The starting design was a nanobody modelled against a helical surface of its target, a cysteine peptidase of the peptidase M15 family.

Target: MTLGENQEAFMRDVEKLLIYLHINGYYVRGGELERTQAQQEIYYNTGKSKTMQSNHLKRCAIDLHIFKNGVWLQSKQDLQEIGNYWESLNSLNRWGGNFTSFLDTPHFERNC

Starting nanobody: QVQLQESGGGLVQPGGSLRLSCAASGFTGEVFLSSWVRQAPGEGREWVSFILERDGTTYYADSVKGRFTIARDNVKNTLYLLMDSLKSDDTAVYYCAKYVDDGDAYITQYWGQGTQVTVSS

This is the structural model for those sequences.
């Protein structure tokens, strides 16, 4: 599967996630989608990222800020069901709330 | 050709029960989310319940939790809404709606024609 095909599959799964969120009464604001190589170097050198191989560099990751009843949901517990749904959509899908080395609950990706 | 057909609506007294059915046919893609949506006179559409088709997880609007049950019969390809303890506020046209991934560039939503539920003394 080409990088472009992975990017398209990723965005189709984002569409499914947004449908799920909106019908279930969540409000969503977009965060970072594409991250440039220069920005990734800054994040890595300042400890904000643990890798130089972020899926944001490939346009295969997105940050979503998820709200319900006017409250910004940030904890793993509050978002776990949403993360579970994301990961159920494809074997390559990973939710940042399940990362083992650091918690990144806004982060949704296709690990391509 | 995709078809969704609701049935089972009618007139019922408060506290009564109904079972709505949605017979589905003609889908060539993956149905990933099936739902019941209602519309009272002069109001917008309100989601009632949905089910995620891959694992069967169910969701309910707060206004119907504990009273309504969504269920499916994959052999008959039929979605159900079991409604108990009906109130006058439940009076509405009830629609079956399904979201389908046909492998195209975007997700398609299909709706039935609706079935009337009227709760009155």

All structures and outcomes were computed, and none was measured by experiment. Numbering runs sequentially along each chain, not by an antibody scheme.

The nanobody's Leu33 (CDR1), Trp47 (framework), Phe50 (CDR2) and Tyr99 (CDR3) surrounded target Ile23. From CDR2, Phe50, Leu52 and Tyr59 covered target Tyr20, while Arg54 reached the target backbone at Ser88 and Leu89. CDR3 lay along target Arg12, Glu15, Lys16 and Ile19. This design served as the first parent sequence.

## Variant 1: Y59Q

Y59Q in CDR2 made the modelled interaction much weaker. Tyr59 had hydrogen-bonded to target Tyr20 and Glu81 and packed against both and Asn24. With glutamine, no reliable pose emerged. Glutamine can also form hydrogen bonds, so the ring's reach and packing surface probably mattered.

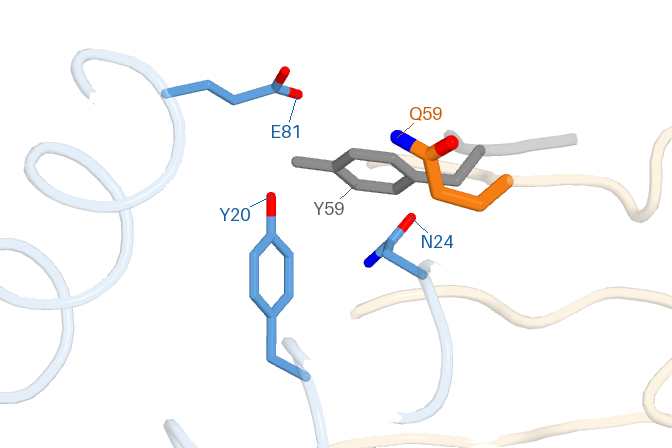
Y59Q, with the old side chain gray, the new one orange, and target Tyr20, Asn24 and Glu81 blue. Here and below, any dashes link polar atoms that lie close in one sampled model; the text follows the consensus of the predictions, so the two can differ.

## Variant 2: T57R/D104N

With T57R/D104N, the modelled interaction became stronger. In CDR2, Thr57 had only grazed target Glu81, whereas arginine formed a salt bridge with it, hydrogen-bonded to its backbone and lay against target Tyr85. Asn104 in CDR3 kept the backbone hydrogen bond to target Arg12, and binder Arg54 no longer sat near the like charge of target Lys16. Either replacement could have helped, and both entered the parent sequence.

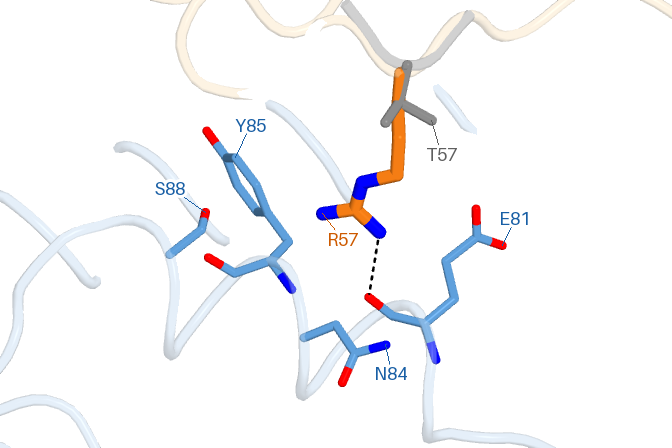
T57R beside target Glu81, Asn84, Tyr85 and Ser88.

## Variant 3: F50M

F50M weakened the modelled interaction. Methionine still touched target Tyr20 and Ile23 but lost Asn24, and binder Tyr59 stopped packing against target Glu81. A flexible chain apparently filled this space less well than a flat ring.

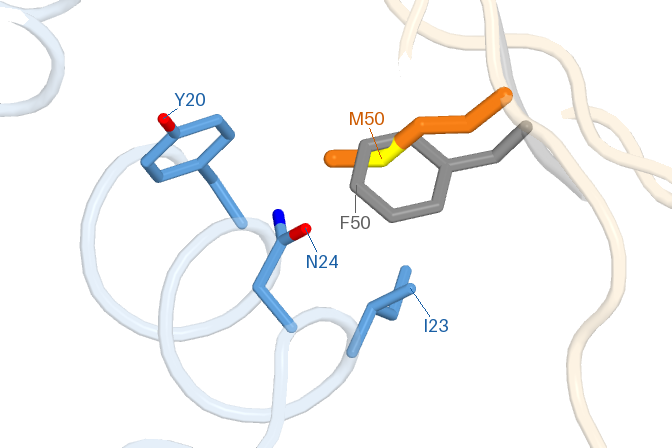
F50M beside target Tyr20, Ile23 and Asn24.

## Variant 4: R54G/R57K

The CDR2 pair R54G/R57K gave a weaker modelled interaction. Glycine lost Arg54's hydrogen bond to the backbone of target Leu89 and may have loosened the loop. Lysine retained only a glancing contact with target Glu81 in place of Arg57's salt bridge, hydrogen bond and packing.

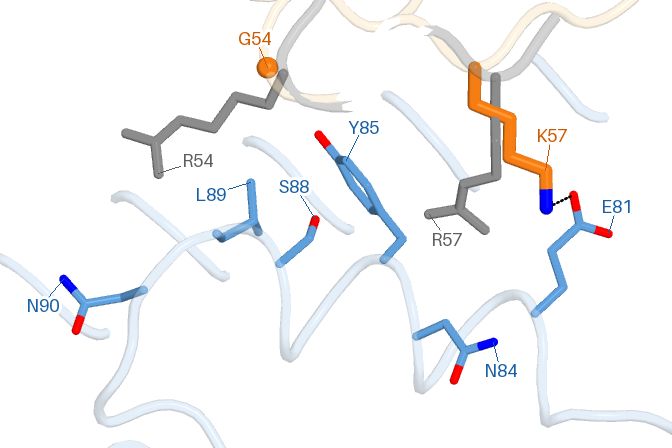
R54G/R57K with target Glu81, Asn84, Tyr85, Ser88, Leu89 and Asn90.

## Variant 5: F50W/Y99E

After F50W/Y99E, the modelled interaction was far weaker. Both original rings had touched target Ile23, with Tyr99 also covering target Ile19, and the variant could not be placed confidently. Tryptophan may have been too bulky, or glutamate's charge unsuited to this nonpolar patch.

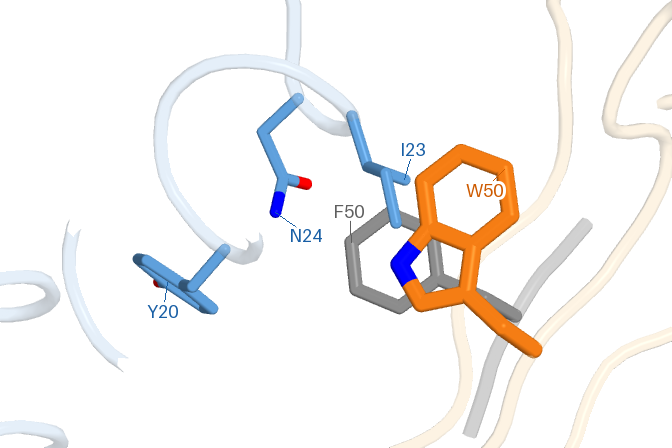
F50W with target Tyr20, Ile23 and Asn24.

## Variant 6: R57N/D101W

R57N/D101W greatly weakened the modelled interaction and left the pose uncertain. Asp101 in CDR3 had formed salt bridges with target Arg12 and Lys16, as Arg57 had with target Glu81. Lost charge pairing was a plausible cause, though tryptophan's bulk could have contributed.

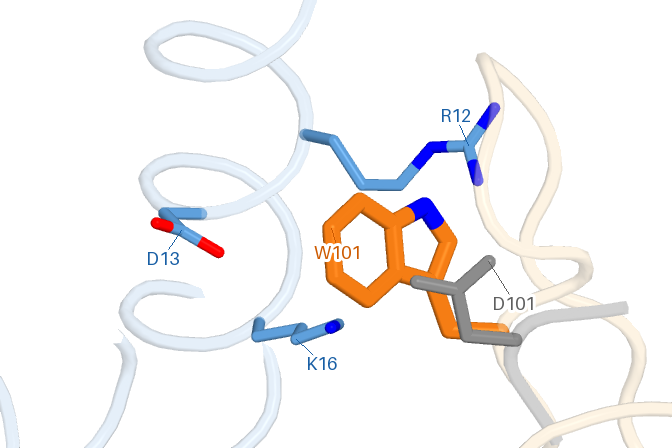
D101W laid onto the parent's pose, with target Arg12, Asp13 and Lys16.

## Variant 7: Y99I

Y99I alone left the modelled interaction much weaker. Tyr99 had rested on target Ile19 and Ile23, and isoleucine yielded no dependable pose. Hydrophobicity seemed insufficient here, perhaps because a short, branched side chain could not span the same space.

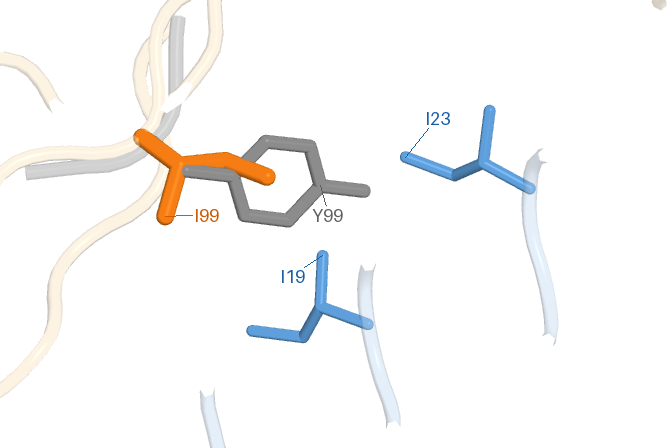
Y99I laid onto the parent's pose, with target Ile19 and Ile23.

## Variant 8: R57K/T108K

R57K/T108K left the modelled interaction essentially unchanged, and the parent sequence was retained. Lys57 only brushed target Glu81, and CDR3 position 108 made no lasting contact before or after. Unless Lys108 compensated indirectly, Arg57's salt bridge was dispensable, which suggested that R54G had caused the loss in variant 4.

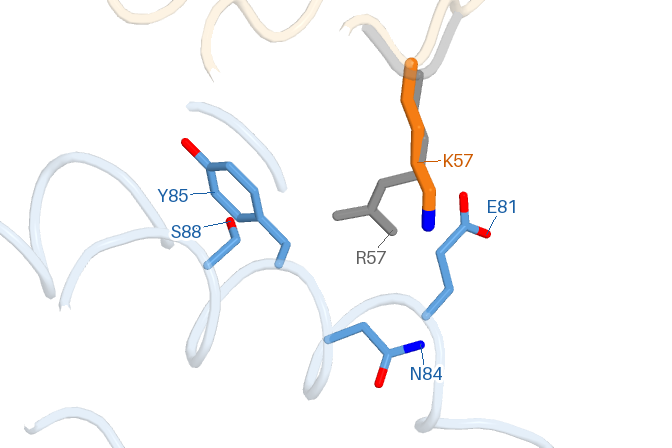
R57K with target Glu81, Asn84, Tyr85 and Ser88.

## Variant 9: R54H/R57Y

The modelled interaction became far weaker with R54H/R57Y. The arginines had hydrogen-bonded to the target backbone at Leu89 and Glu81. Rings in their place gave no trustworthy pose, possibly because they lacked arginine's flexible reach and charge.

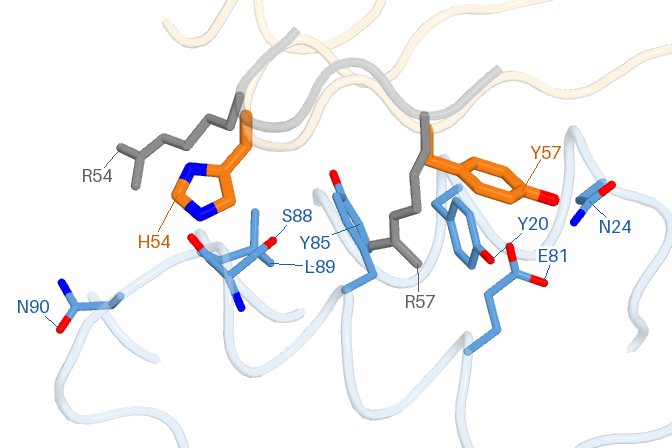
R54H/R57Y laid onto the parent's pose, with target Tyr20, Asn24, Glu81, Tyr85, Ser88, Leu89 and Asn90.

## Variant 10: F50V/L52I

F50V/L52I produced a much weaker modelled interaction, with the pose in doubt. Phe50 had packed against target Tyr20, Ile23 and Asn24, and Leu52 against target Tyr20 and Tyr85. Both replacements branch close to the backbone, and valine is much smaller than phenylalanine, so gaps may have opened.

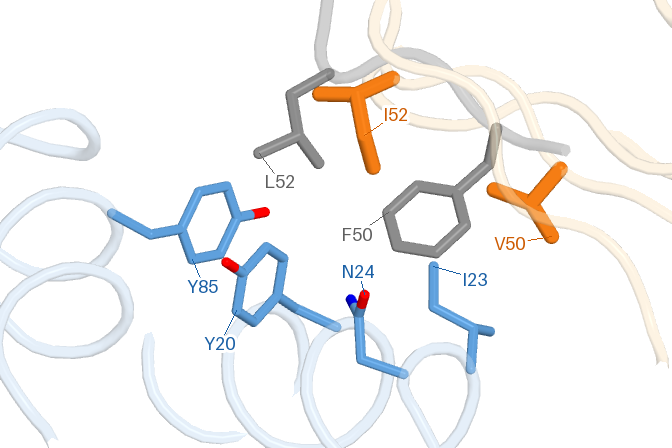
F50V/L52I with target Tyr20, Ile23, Asn24 and Tyr85.

## Variant 11: R54A/R57H

R54A/R57H weakened the modelled interaction sharply, and no convincing pose was found. The shorter side chains probably could not reproduce the arginines' hydrogen bonds to target Leu89 and Glu81, although their separate effects remained unknown.

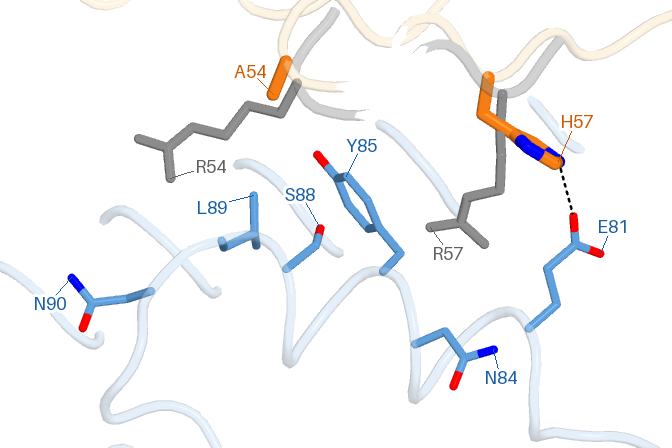
R54A/R57H with target Glu81, Asn84, Tyr85, Ser88, Leu89 and Asn90.

## Variant 12: F50W/R54Y

Combining F50W/R54Y made the modelled interaction far weaker and the placement unreliable. Tryptophan may have crowded Phe50's site against target Tyr20 and Ile23, while tyrosine may have forfeited Arg54's bond to target Leu89. As in variant 5, a second replacement obscured the effect of F50W.

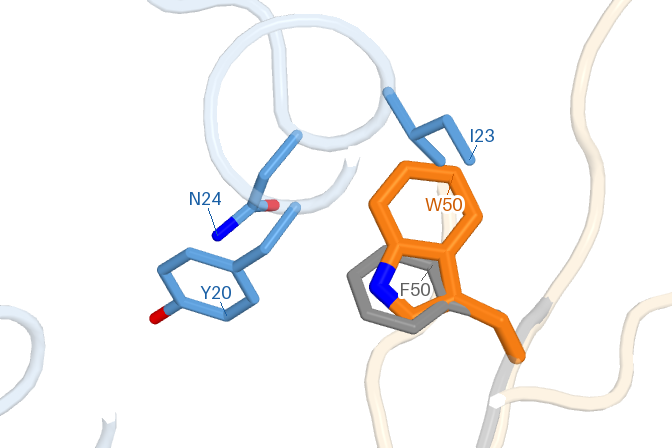
F50W laid onto the parent's pose, with target Tyr20, Ile23 and Asn24.

## Variant 13: L33F/Y59Q

With L33F/Y59Q, the modelled interaction was much weaker and the pose unresolved. Leu33 had touched target Ile23, and Tyr59 had bridged target Tyr20 and Glu81. Because Y59Q alone had been very damaging, this variant said little about phenylalanine at position 33.

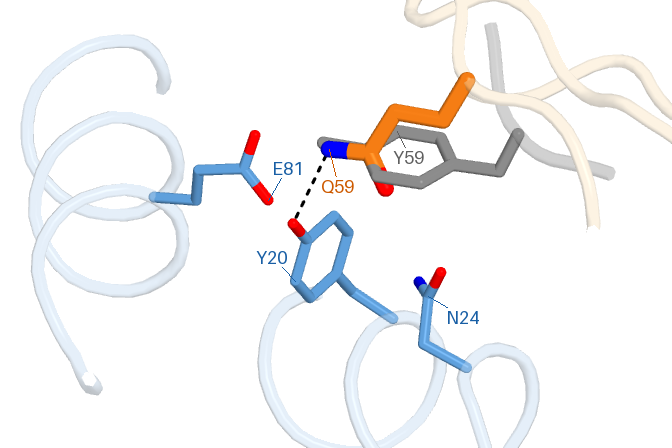
Y59Q with target Tyr20, Asn24 and Glu81.

## Variant 14: N104Y/A105R

N104Y/A105R in CDR3 strengthened the modelled interaction and became the parent sequence. Tyr104 kept its backbone hydrogen bond to target Arg12, but Arg105 lost the one Ala105 had made. Binder Tyr99 and Ile107 lost their packing against target Ile23 and Ile19, respectively, and binder Asp101 came near the like charge of target Asp13. These contacts did not explain the gain.

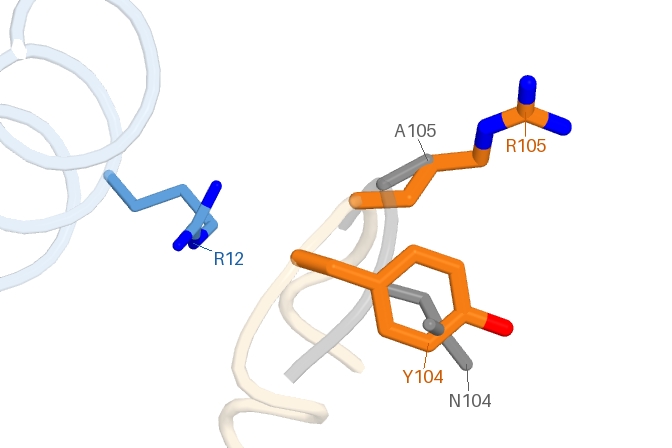
N104Y/A105R near target Arg12, with the old binder laid onto the new pose.

## Variant 15: L52F/G103T

A much weaker modelled interaction followed L52F/G103T, with no secure pose. Leu52 had fitted against target Tyr20 and Tyr85, where phenylalanine may have been too large. Gly103 in CDR3 had made a backbone hydrogen bond to target Arg12, perhaps in a conformation difficult for threonine.

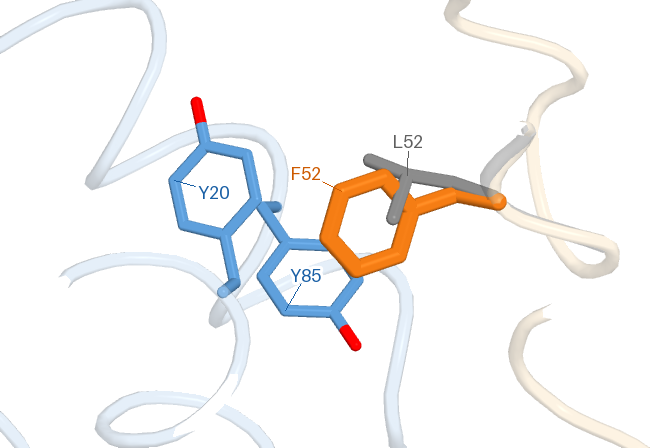
L52F laid onto the parent's pose, with target Tyr20 and Tyr85.

## Variant 16: R105A

The reversion R105A made the modelled interaction weaker. Both residues scarcely touched target Arg12, but with alanine, binder Ile107 lost its packing against that residue. Arg105 therefore appeared to help indirectly, possibly by shaping CDR3.

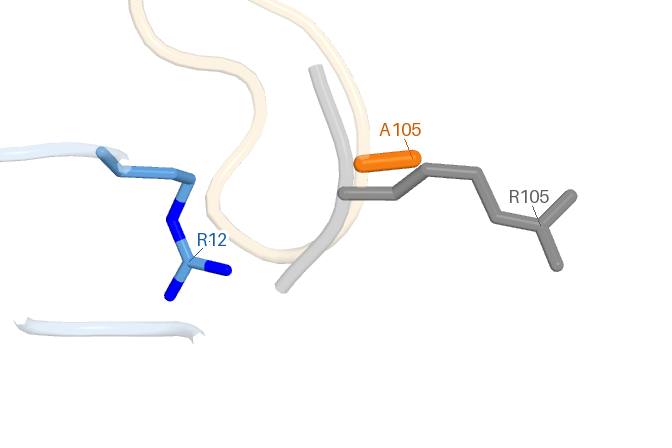
R105A near target Arg12.

## Variant 17: R57L/Y59V

R57L/Y59V severely weakened the modelled interaction and gave no reliable placement. Both original residues had hydrogen-bonded to target Glu81, which the new nonpolar side chains could not do. Valine probably also covered less of target Tyr20 and Asn24.

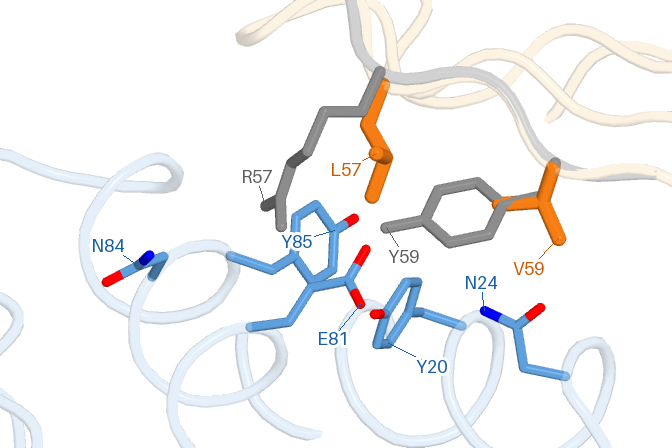
R57L/Y59V laid onto the parent's pose, with target Tyr20, Asn24, Glu81, Asn84 and Tyr85.

## Variant 18: D55N

The modelled interaction grew stronger with D55N in CDR2, and the replacement was kept. Asp55 had grazed target Ser88, and asparagine lightly touched both Ser88 and Tyr85. Neighbouring binder Arg54 gained packing against target Leu89, so removing the negative charge may have freed it to settle there.

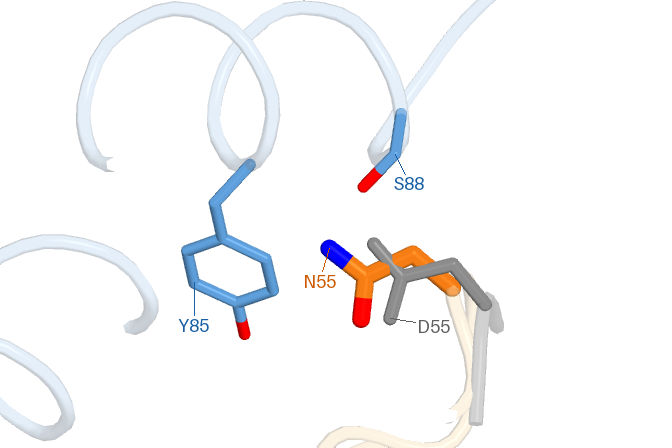
D55N with target Tyr85 and Ser88.

## The resulting design

The best design carried T57R, D55N, D104Y (by way of asparagine) and A105R. Its modelled interaction was far stronger than that of the start, and its interface was confidently predicted.

Final nanobody: QVQLQESGGGLVQPGGSLRLSCAASGFTGEVFLSSWVRQAPGEGREWVSFILERNGRTYYADSVKGRFTIARDNVKNTLYLLMDSLKSDDTAVYYCAKYVDDGYRYITQYWGQGTQVTVSS

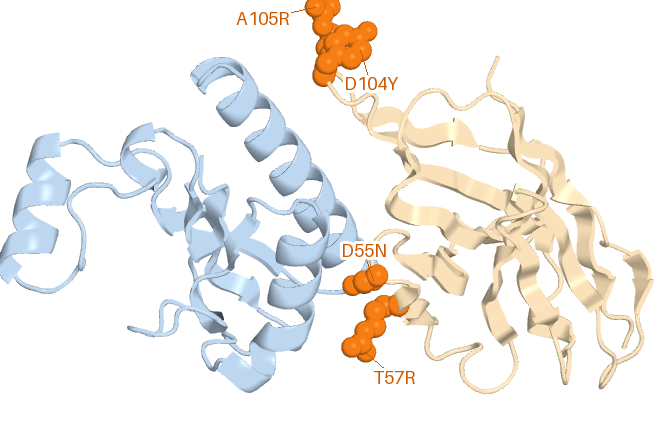
The final complex, with the target pale blue, the binder pale orange and side chains differing from the start as orange spheres.

## What the target wanted

The predictions favored a closely fitted, largely aromatic core over target Ile19, Tyr20 and Ile23. Single replacements supported binder Phe50, Tyr99 and Tyr59, the last also hydrogen-bonding to target Glu81. Leu52 appeared to belong to this core, though it was only changed in pairs.

Around the core, the models favored binder Arg54 reaching the backbone of target Ser88 and Leu89, with neutral Asn55 beside it. Position 57 seemed to suit a long, positive side chain, although Arg57 was not among the final design's main contacts. In CDR3, the favored arrangement paired Asp101 with target Arg12 and Lys16, kept backbone hydrogen bonds from Gly103 and Tyr104 to target Arg12, and included Arg105.

The changes most clearly predicted to weaken binding were those that removed a core ring. On the less direct evidence of paired replacements, the predictions also argued against enlarging positions 50 or 52, removing both positive charges at 54 and 57, or giving up the acid at 101.